Researcher: The target is a helix-turn-helix transcriptional regulator: MDNRLKELRKQNGISLKKLSQKLNELYGVTVSDSQLSYYENGKRSPRNGKVWIYLATFFNVPVGYLLGYQDDQKVYDSRSSPHSQKNLDFLKDIEEVKKIKTDTLIALEFIEHICSRLSQYEVVKPDSYASDIENILDTLLDFLSDLERIEDSLTK

The starting design is an 87-residue minibinder: MPDEDDEKRFRILIAVFDYLFDAYFEPDGEPPPGIDPEVVEFLRELFKDEEGREQLMILKRVLVRMLKLYPAPELLEYVEEKYKRYQ

Modelled complex:
């Protein structure tokens, strides 16, 4: 997985050892400079996902930016991409497709609820988390649309 | 292989899922400094009962199925390995 930890660390002029010390001082986490080297080179992921959150916080960037999912804090436009490659052998059972559709609808309702509640908070910071969550709605809607196409192909 | 736009969308989905998961399953930790404490409290309240946990696990199932349909084996391996104890 290609992430921006090395880039951000070097832009901030901080060694792996100093970063390890800062994470401990600011957030009380123990992450060795050897572990950080593995993470920044994409060789291993932290066992505790909070390490990525603390790193994103330390460098003052969204988690999606740190993990290499976006080039800036700009929300990704999901309407521009039908999915170009699909593994249709995975979804040959219409009952499994219907089950995945049901789960996807439940997930959509769950995420919509989160987005609705987050819109009530004026001080959501960084704003990128709210935008990332809303962007998931578009991704789930596209997935649901593809599931409907697959279901149609199976029912003939 | 998913195209570049699809891979970016999946990485964002994974990042948000990781955040929601950590907020739910590690509620005793210090809130991440980049997130408003009111948002952290909302997420903790949302997940305090069995229904919240079930919805998070449903989201995980959807994510895994999506990564199989739009083949992203490295991302799928990441998600399955990280969350295998919560199946």
């Amino acid at each position: 997985m290609d992430n921006r930890l090395k880039e951000l660390r070097k832009q901030n002029g901080i060694s792996l050892k100093k970063l390890s010390q800062k994470l401990n001082e600011l957030y009380g986490v123990t992450v060795s400079d050897s572990q950080l080297s593995y993470y920044e080179n994409g060789k291993r992921s932290p066992r505790n996902g909070k390490v990525w959150i603390y790193l994103a916080t330390f460098f003052n960037v969204p988690v999606g930016y740190l993990l290499g999912y976006q080039d800036d804090q700009k929300v990704y436009d999901s309407r521009s991409s039908p999915h170009s490659q699909k593994n249709l052998d995975f979804l040959k059972d219409i009952e499994e497709v219907k089950k995945i559709k049901t789960d996807t609808l439940i997930a959509l309702e769950f995420i919509e609820h989160i987005c609705s509640r987050l819109s009530q908070y004026e001080v959501v910071k960084p704003d990128s988390y709210a935008s990332d969550i809303e962007n998931i709605l578009d991704t789930l809607l596209d997935f649901l649309s593809d599931l409907e196409r697959i279901e149609d192909s199976l029912t003939k | 292989m998913p195209d570049e736009d699809d891979e970016k969308r999946f990485r964002i989905l994974i990042a948000v899922f990781d955040y929601l998961f950590d907020a739910y399953f590690e509620p005793d930790g210090e809130p991440p400094p980049g997130i408003d404490p009111e948002v952290v409290e909302f997420l903790r309240e949302l997940f305090k009962d069995e229904e919240g946990r079930e919805q998070l696990m449903i989201l995980k199932r959807v994510l895994v199925r999506m990564l199989k349909l739009y083949p992203a084996p490295e991302l799928l391996e990441y998600v399955e390995e990280k969350y295998k104890r919560y199946q």

Where do they meet?

Modeller: Mainly along the target's helices, at hydrophobic residues such as Phe110, Ile136 and Phe143, and at a loop around its His83. Residues we number below 80 are the binder's, and the rest are the target's. Every structure and outcome here is computed, not measured.

Researcher: Does binding get worse or better with leucine 46 to alanine and arginine 65 to phenylalanine?

Modeller: Worse, the prediction says. Phe65 still touches the target's Ile100 but cannot keep arginine's salt bridge to Glu96. Ala46 gives up a marginal contact with His113 and Ile114, and the pose shifts. The starting design remains the parent sequence, our best so far.

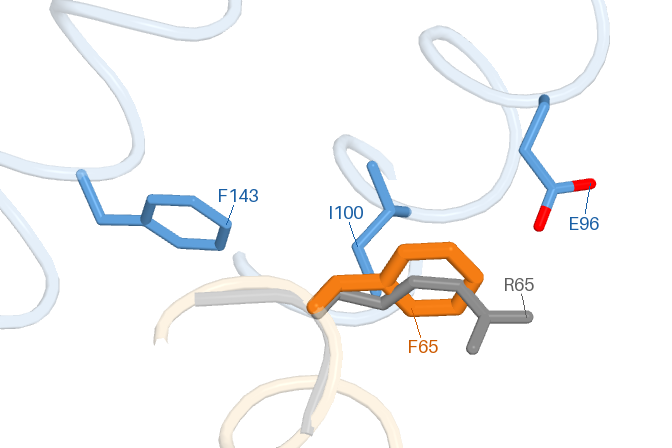
Arginine 65 to phenylalanine near Glu96, Ile100 and Phe143, with the old side chain gray, the new orange and target residues blue. These views use one predicted model apiece and draw its polar contacts as dashes; only those that persist from model to model count as bonds in the text.

Researcher: Are arginine 11 to methionine and glutamine 55 to phenylalanine expected to increase affinity?

Modeller: No, a large decrease is expected, with no reliable placement of the binder. Arg11 has no lasting target contact, while Gln55 lies against Phe110. A ring may crowd that spot, but either edit could be responsible.

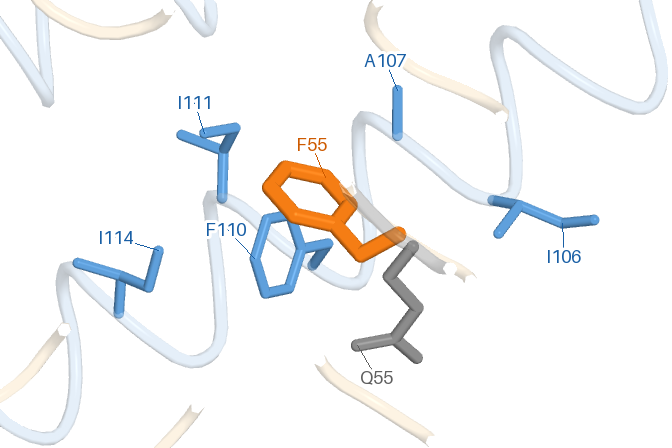
Glutamine 55 to phenylalanine, laid onto the earlier pose near Phe110 and Ile114.

Researcher: Characterise the effect of phenylalanine 42 to glutamate with glutamine 55 to glutamate.

Modeller: Favourable: predicted binding improves, and both edits are kept. The pose shifts, with position 42 still against the target's Tyr121 but off Arg117, and position 55 still against Phe110. These contacts don't explain the gain.

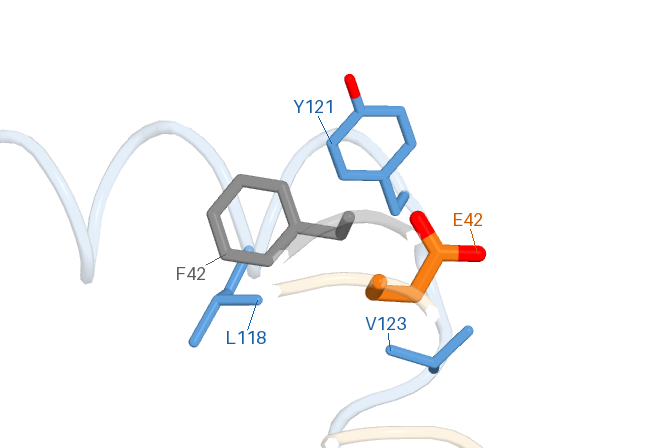
Phenylalanine 42 to glutamate beside Leu118, Tyr121 and Val123.

Researcher: Do leucine 13 to methionine and isoleucine 35 to valine hurt or help?

Modeller: They help in the model, and join the parent sequence. The longer, flexible Met13 keeps the target's Ile136 and also reaches Leu140, which may contribute. Val35 rests on Tyr129 as isoleucine does.

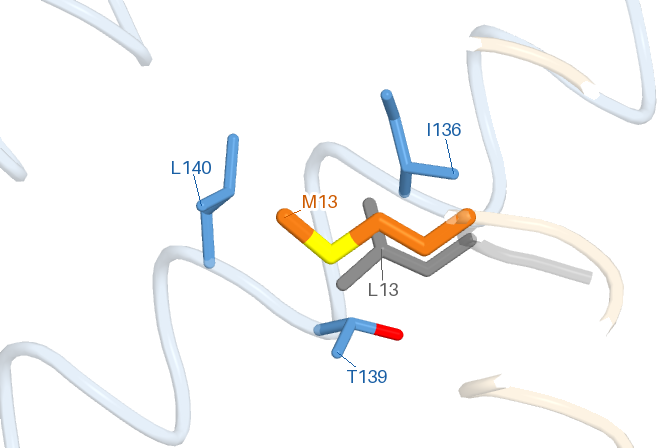
Leucine 13 to methionine beside Ile136, Thr139 and Leu140.

Researcher: Do leucine 20 to methionine and leucine 69 to phenylalanine impair binding?

Modeller: No, they improve predicted binding, and both carry forward. Met20, in the first helix, adds the target's Ile133 to its Ile114 contact. Phe69, ending the third helix, keeps the backbone hydrogen bond to Asn87 and the packing around Phe143 and Ile150, and adds Leu88 and Asp146. Both plausibly fill hydrophobic space more fully.

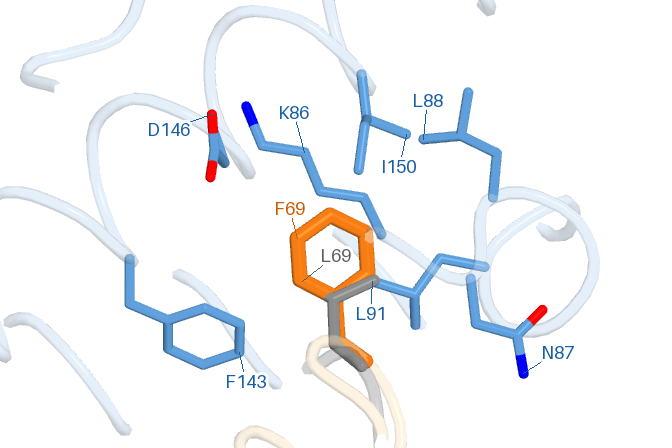
Leucine 69 to phenylalanine among Asn87, Leu88, Leu91, Phe143 and Ile150.

Researcher: In what direction, if any, would methionine 1 to serine, isoleucine 12 to arginine and arginine 65 to asparagine move binding?

Modeller: Upward, by prediction, so all three stay. Where isoleucine only touches the target's Asp132, Arg12 forms salt bridges with it and Asp127, a likely benefit. Asn65 keeps Phe90 and Ile100 without the Glu96 bridge, so that bridge looks dispensable. Position 1 makes no lasting contact either way.

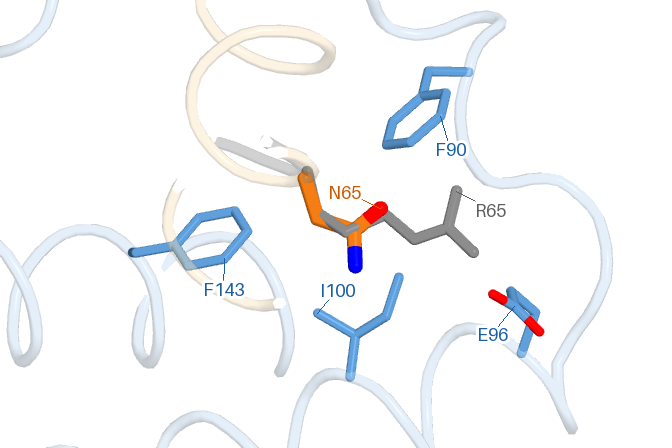
Arginine 65 to asparagine near Phe90, Glu96 and Ile100.

Researcher: Is binding worse or better with methionine 13 to tryptophan, methionine 20 to valine and lysine 68 to isoleucine?

Modeller: Much worse, most likely, and the computed pose is different. Trp13 spreads from Ile136 to Ile114, Ile133 and their neighbours, but Val20 loses those two and Ile68 leaves Phe90. The bulky ring may gain its contacts by displacing the binder. We keep the parent sequence.

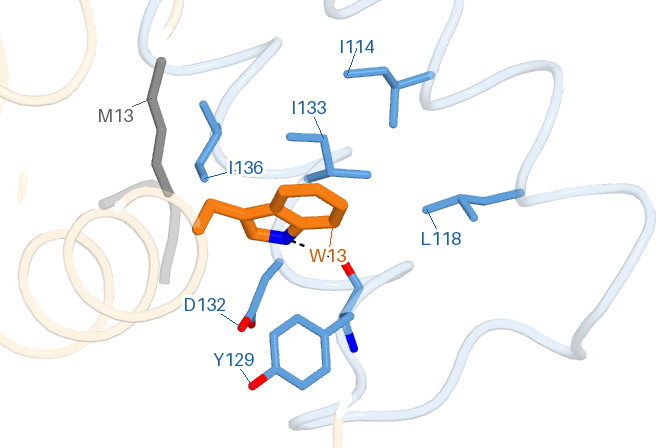
Methionine 13 to tryptophan among Ile114, Tyr129, Ile133 and Ile136.

Researcher: Should leucine 59 to glutamate and arginine 61 to lysine raise affinity?

Modeller: No, a steep drop is expected. Leu59 covers the target's Ala107, Phe110 and Ile111, whereas glutamate holds only Ala107. Lys61 preserves the Asp103 salt bridge, so I suspect the charge placed on a hydrophobic patch.

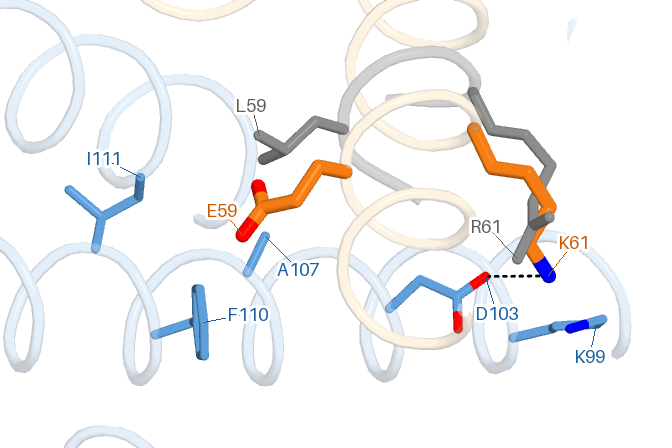
Leucine 59 to glutamate and arginine 61 to lysine near Asp103, Ala107 and Phe110.

Researcher: How would you characterise aspartate 6 to glutamine with glutamate 38 to glutamine?

Modeller: Neutral: predicted binding is about the same, and the parent sequence stands. Gln6 stays against the target's His83, trading hydrogen bonds with His83 and Ser84 for one with Ser81. Gln38 keeps Tyr121 but loses Val123. Neither negative charge seems essential.

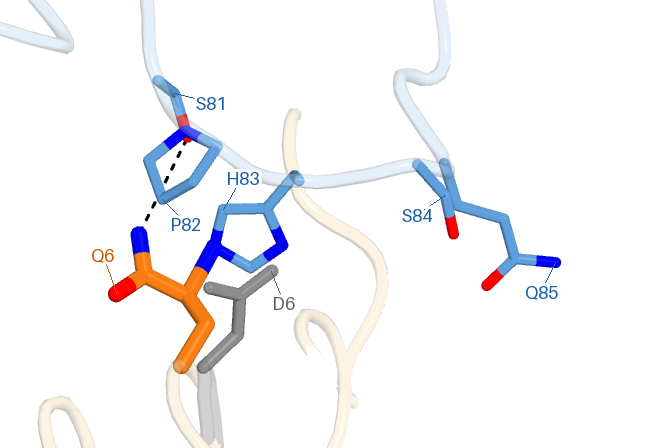
Aspartate 6 to glutamine beside Ser81, His83 and Ser84.

Researcher: Say whether tyrosine 19 to lysine and lysine 68 to tyrosine hurt or help.

Modeller: They hurt badly in the prediction. Lys19 still touches the target's Tyr129, but Tyr68 loses Phe90. The pose shifts, and the binder's Asp3 and Asp6 release Ser84. Both replacements of Lys68 so far lose Phe90, though neither comes alone.

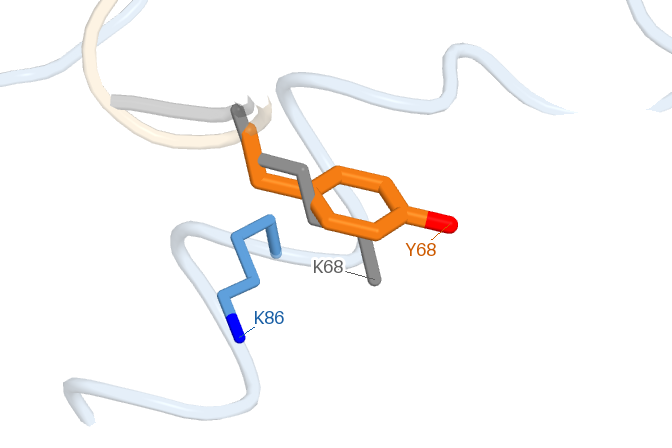
Lysine 68 to tyrosine near Lys86.

Researcher: Do glutamate 38 to glutamine, isoleucine 58 to threonine and methionine 66 to glutamine impair binding?

Modeller: Yes, modelled binding is impaired. Gln38 loses Val123 and only grazes Tyr121, but it also appears in the neutral step. Thr58 retains Asp103 and Ile106, while Gln66 retains Phe143 and swaps packing against Thr139 for a hydrogen bond to its backbone. These two polar replacements may suit the hydrophobic surface less well.

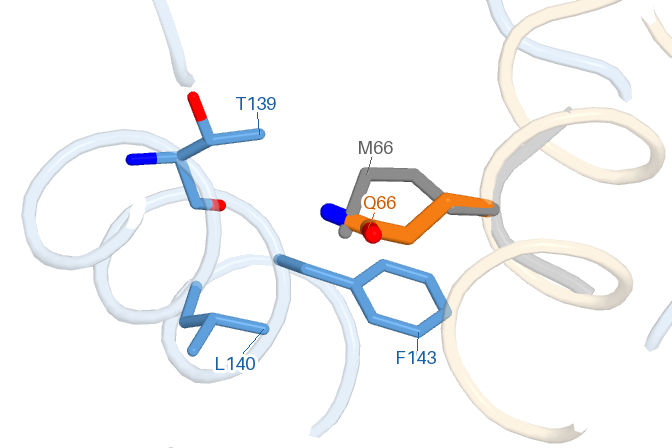
Methionine 66 to glutamine beside Thr139, Leu140 and Phe143.

Researcher: Which way, if any, would tyrosine 19 to phenylalanine and leucine 59 to tryptophan move binding?

Modeller: Sharply downward, by prediction. Without its hydroxyl, position 19 nearly loses the target's Tyr129. Trp59 touches the same Ala107, Phe110 and Ile111 as leucine, yet the binder's Arg12 loses its Asp127 bridge. The larger ring may disturb the fit, though the edits can't be separated.

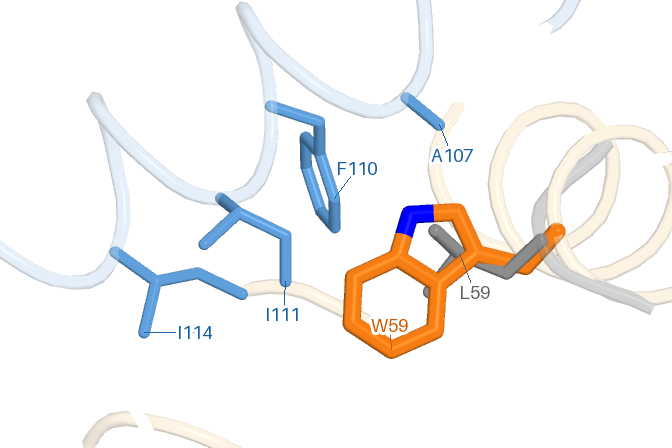
Leucine 59 to tryptophan against Ala107, Phe110, Ile111 and Ile114.

Researcher: Does binding get worse or better with phenylalanine 10 to glutamate and arginine 12 to lysine?

Modeller: Far worse, the model suggests. Glu10 loses the ring's contact with the target's His83, Lys12 makes neither of arginine's salt bridges, and the pose shifts. Positive charge alone may not suffice at 12, although Glu10 could be what dislodges the helix.

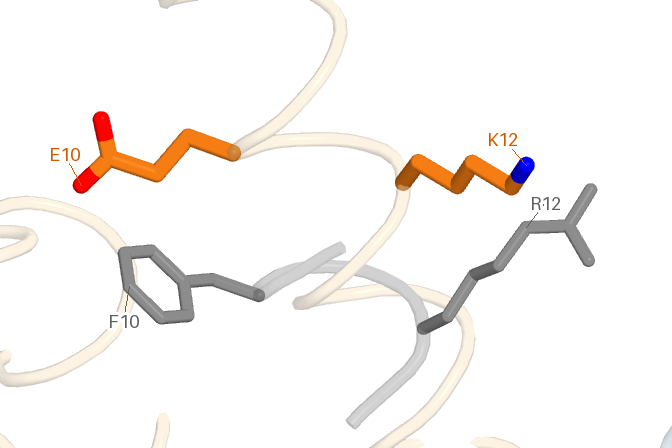
Arginine 12 to lysine and phenylalanine 10 to glutamate, with no target residue close enough to draw.

Researcher: Are aspartate 3 to histidine, leucine 43 to tyrosine and leucine 46 to phenylalanine expected to increase affinity?

Modeller: No, a decrease is expected. Position 3 moves its hydrogen bond from the target's Ser84 to Gln85, and position 43 leaves Tyr129 for Arg117 and Leu118. Phe46 loses leucine's hold on Phe110, Ile114 and Arg117. With the alanine variant also falling short, leucine's size may suit 46.

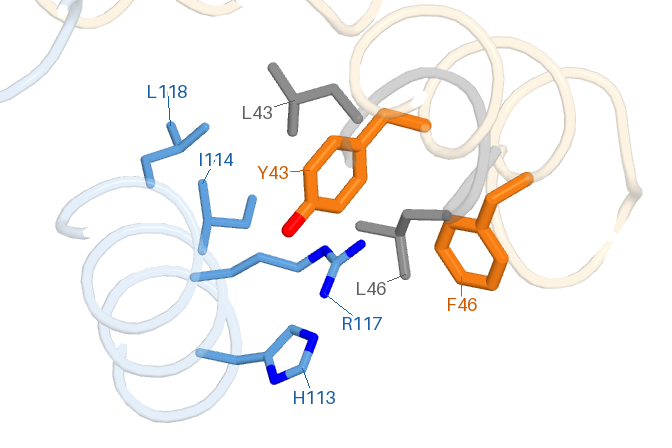
Leucine 43 to tyrosine and leucine 46 to phenylalanine near Ile114, Arg117 and Leu118.

Researcher: Characterise valine 39 to methionine with glutamate 42 to methionine.

Modeller: Unfavourable: predicted binding suffers. In the parent sequence, Glu42 by now has a salt bridge to the target's Arg117 and a hydrogen bond to Tyr121, and methionine makes neither. Met39 keeps Leu118 but loses Val123 and Tyr129. Either loss could matter.

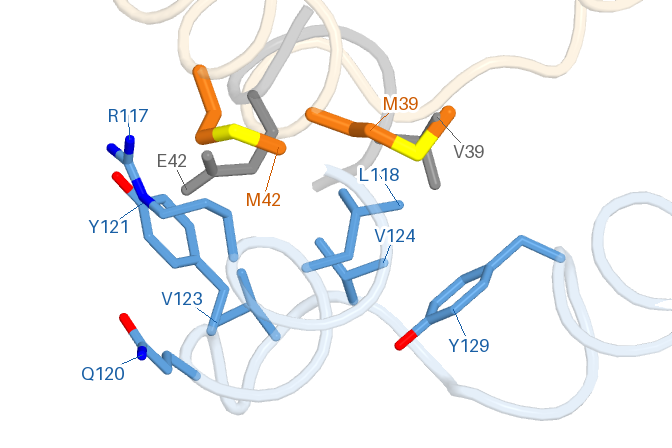
Glutamate 42 to methionine and valine 39 to methionine near Arg117, Leu118, Tyr121 and Tyr129.

Researcher: Which design is best overall?

Modeller: The one from the sixth step, with a confidently modelled interface and far better predicted binding than the start. It carries Ser1, Arg12, Met13, Met20, Val35, Glu42, Glu55, Asn65 and Phe69: SPDEDDEKRFRRMIAVFDYMFDAYFEPDGEPPPGVDPEVVEELRELFKDEEGREELMILKRVLVNMLKFYPAPELLEYVEEKYKRYQ

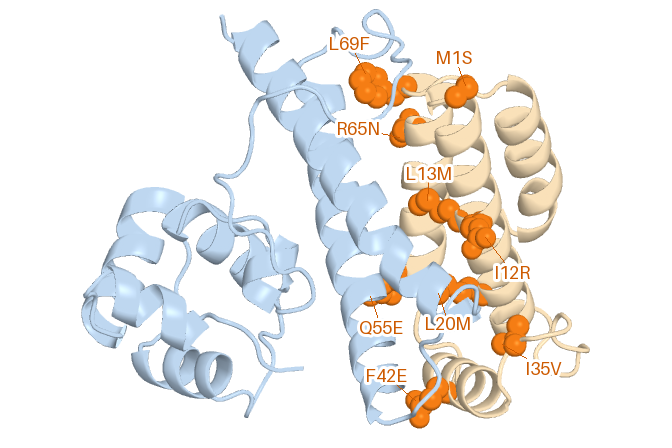
The final complex, with the target pale blue, the binder pale orange and changed side chains as orange spheres.

Researcher: What does this target want from a binder?

Modeller: With the caution that these edits come in groups, the predictions favour fitted hydrophobic side chains: Met13 and Met20 on the target's Ile136, Ile114 and Ile133, Val39 on Leu118, Leu46 and Leu59 around Phe110, and Met66 and Phe69 around Phe143. They also favour complementary charges, with Arg12 facing Asp127 and Asp132 and Glu42 facing Arg117, and keeping Phe10, Tyr19 and Lys68. They argue against tryptophan at 13 or 59, polar or charged replacements at 58, 59 or 66, and added contacts that come at the cost of the pose.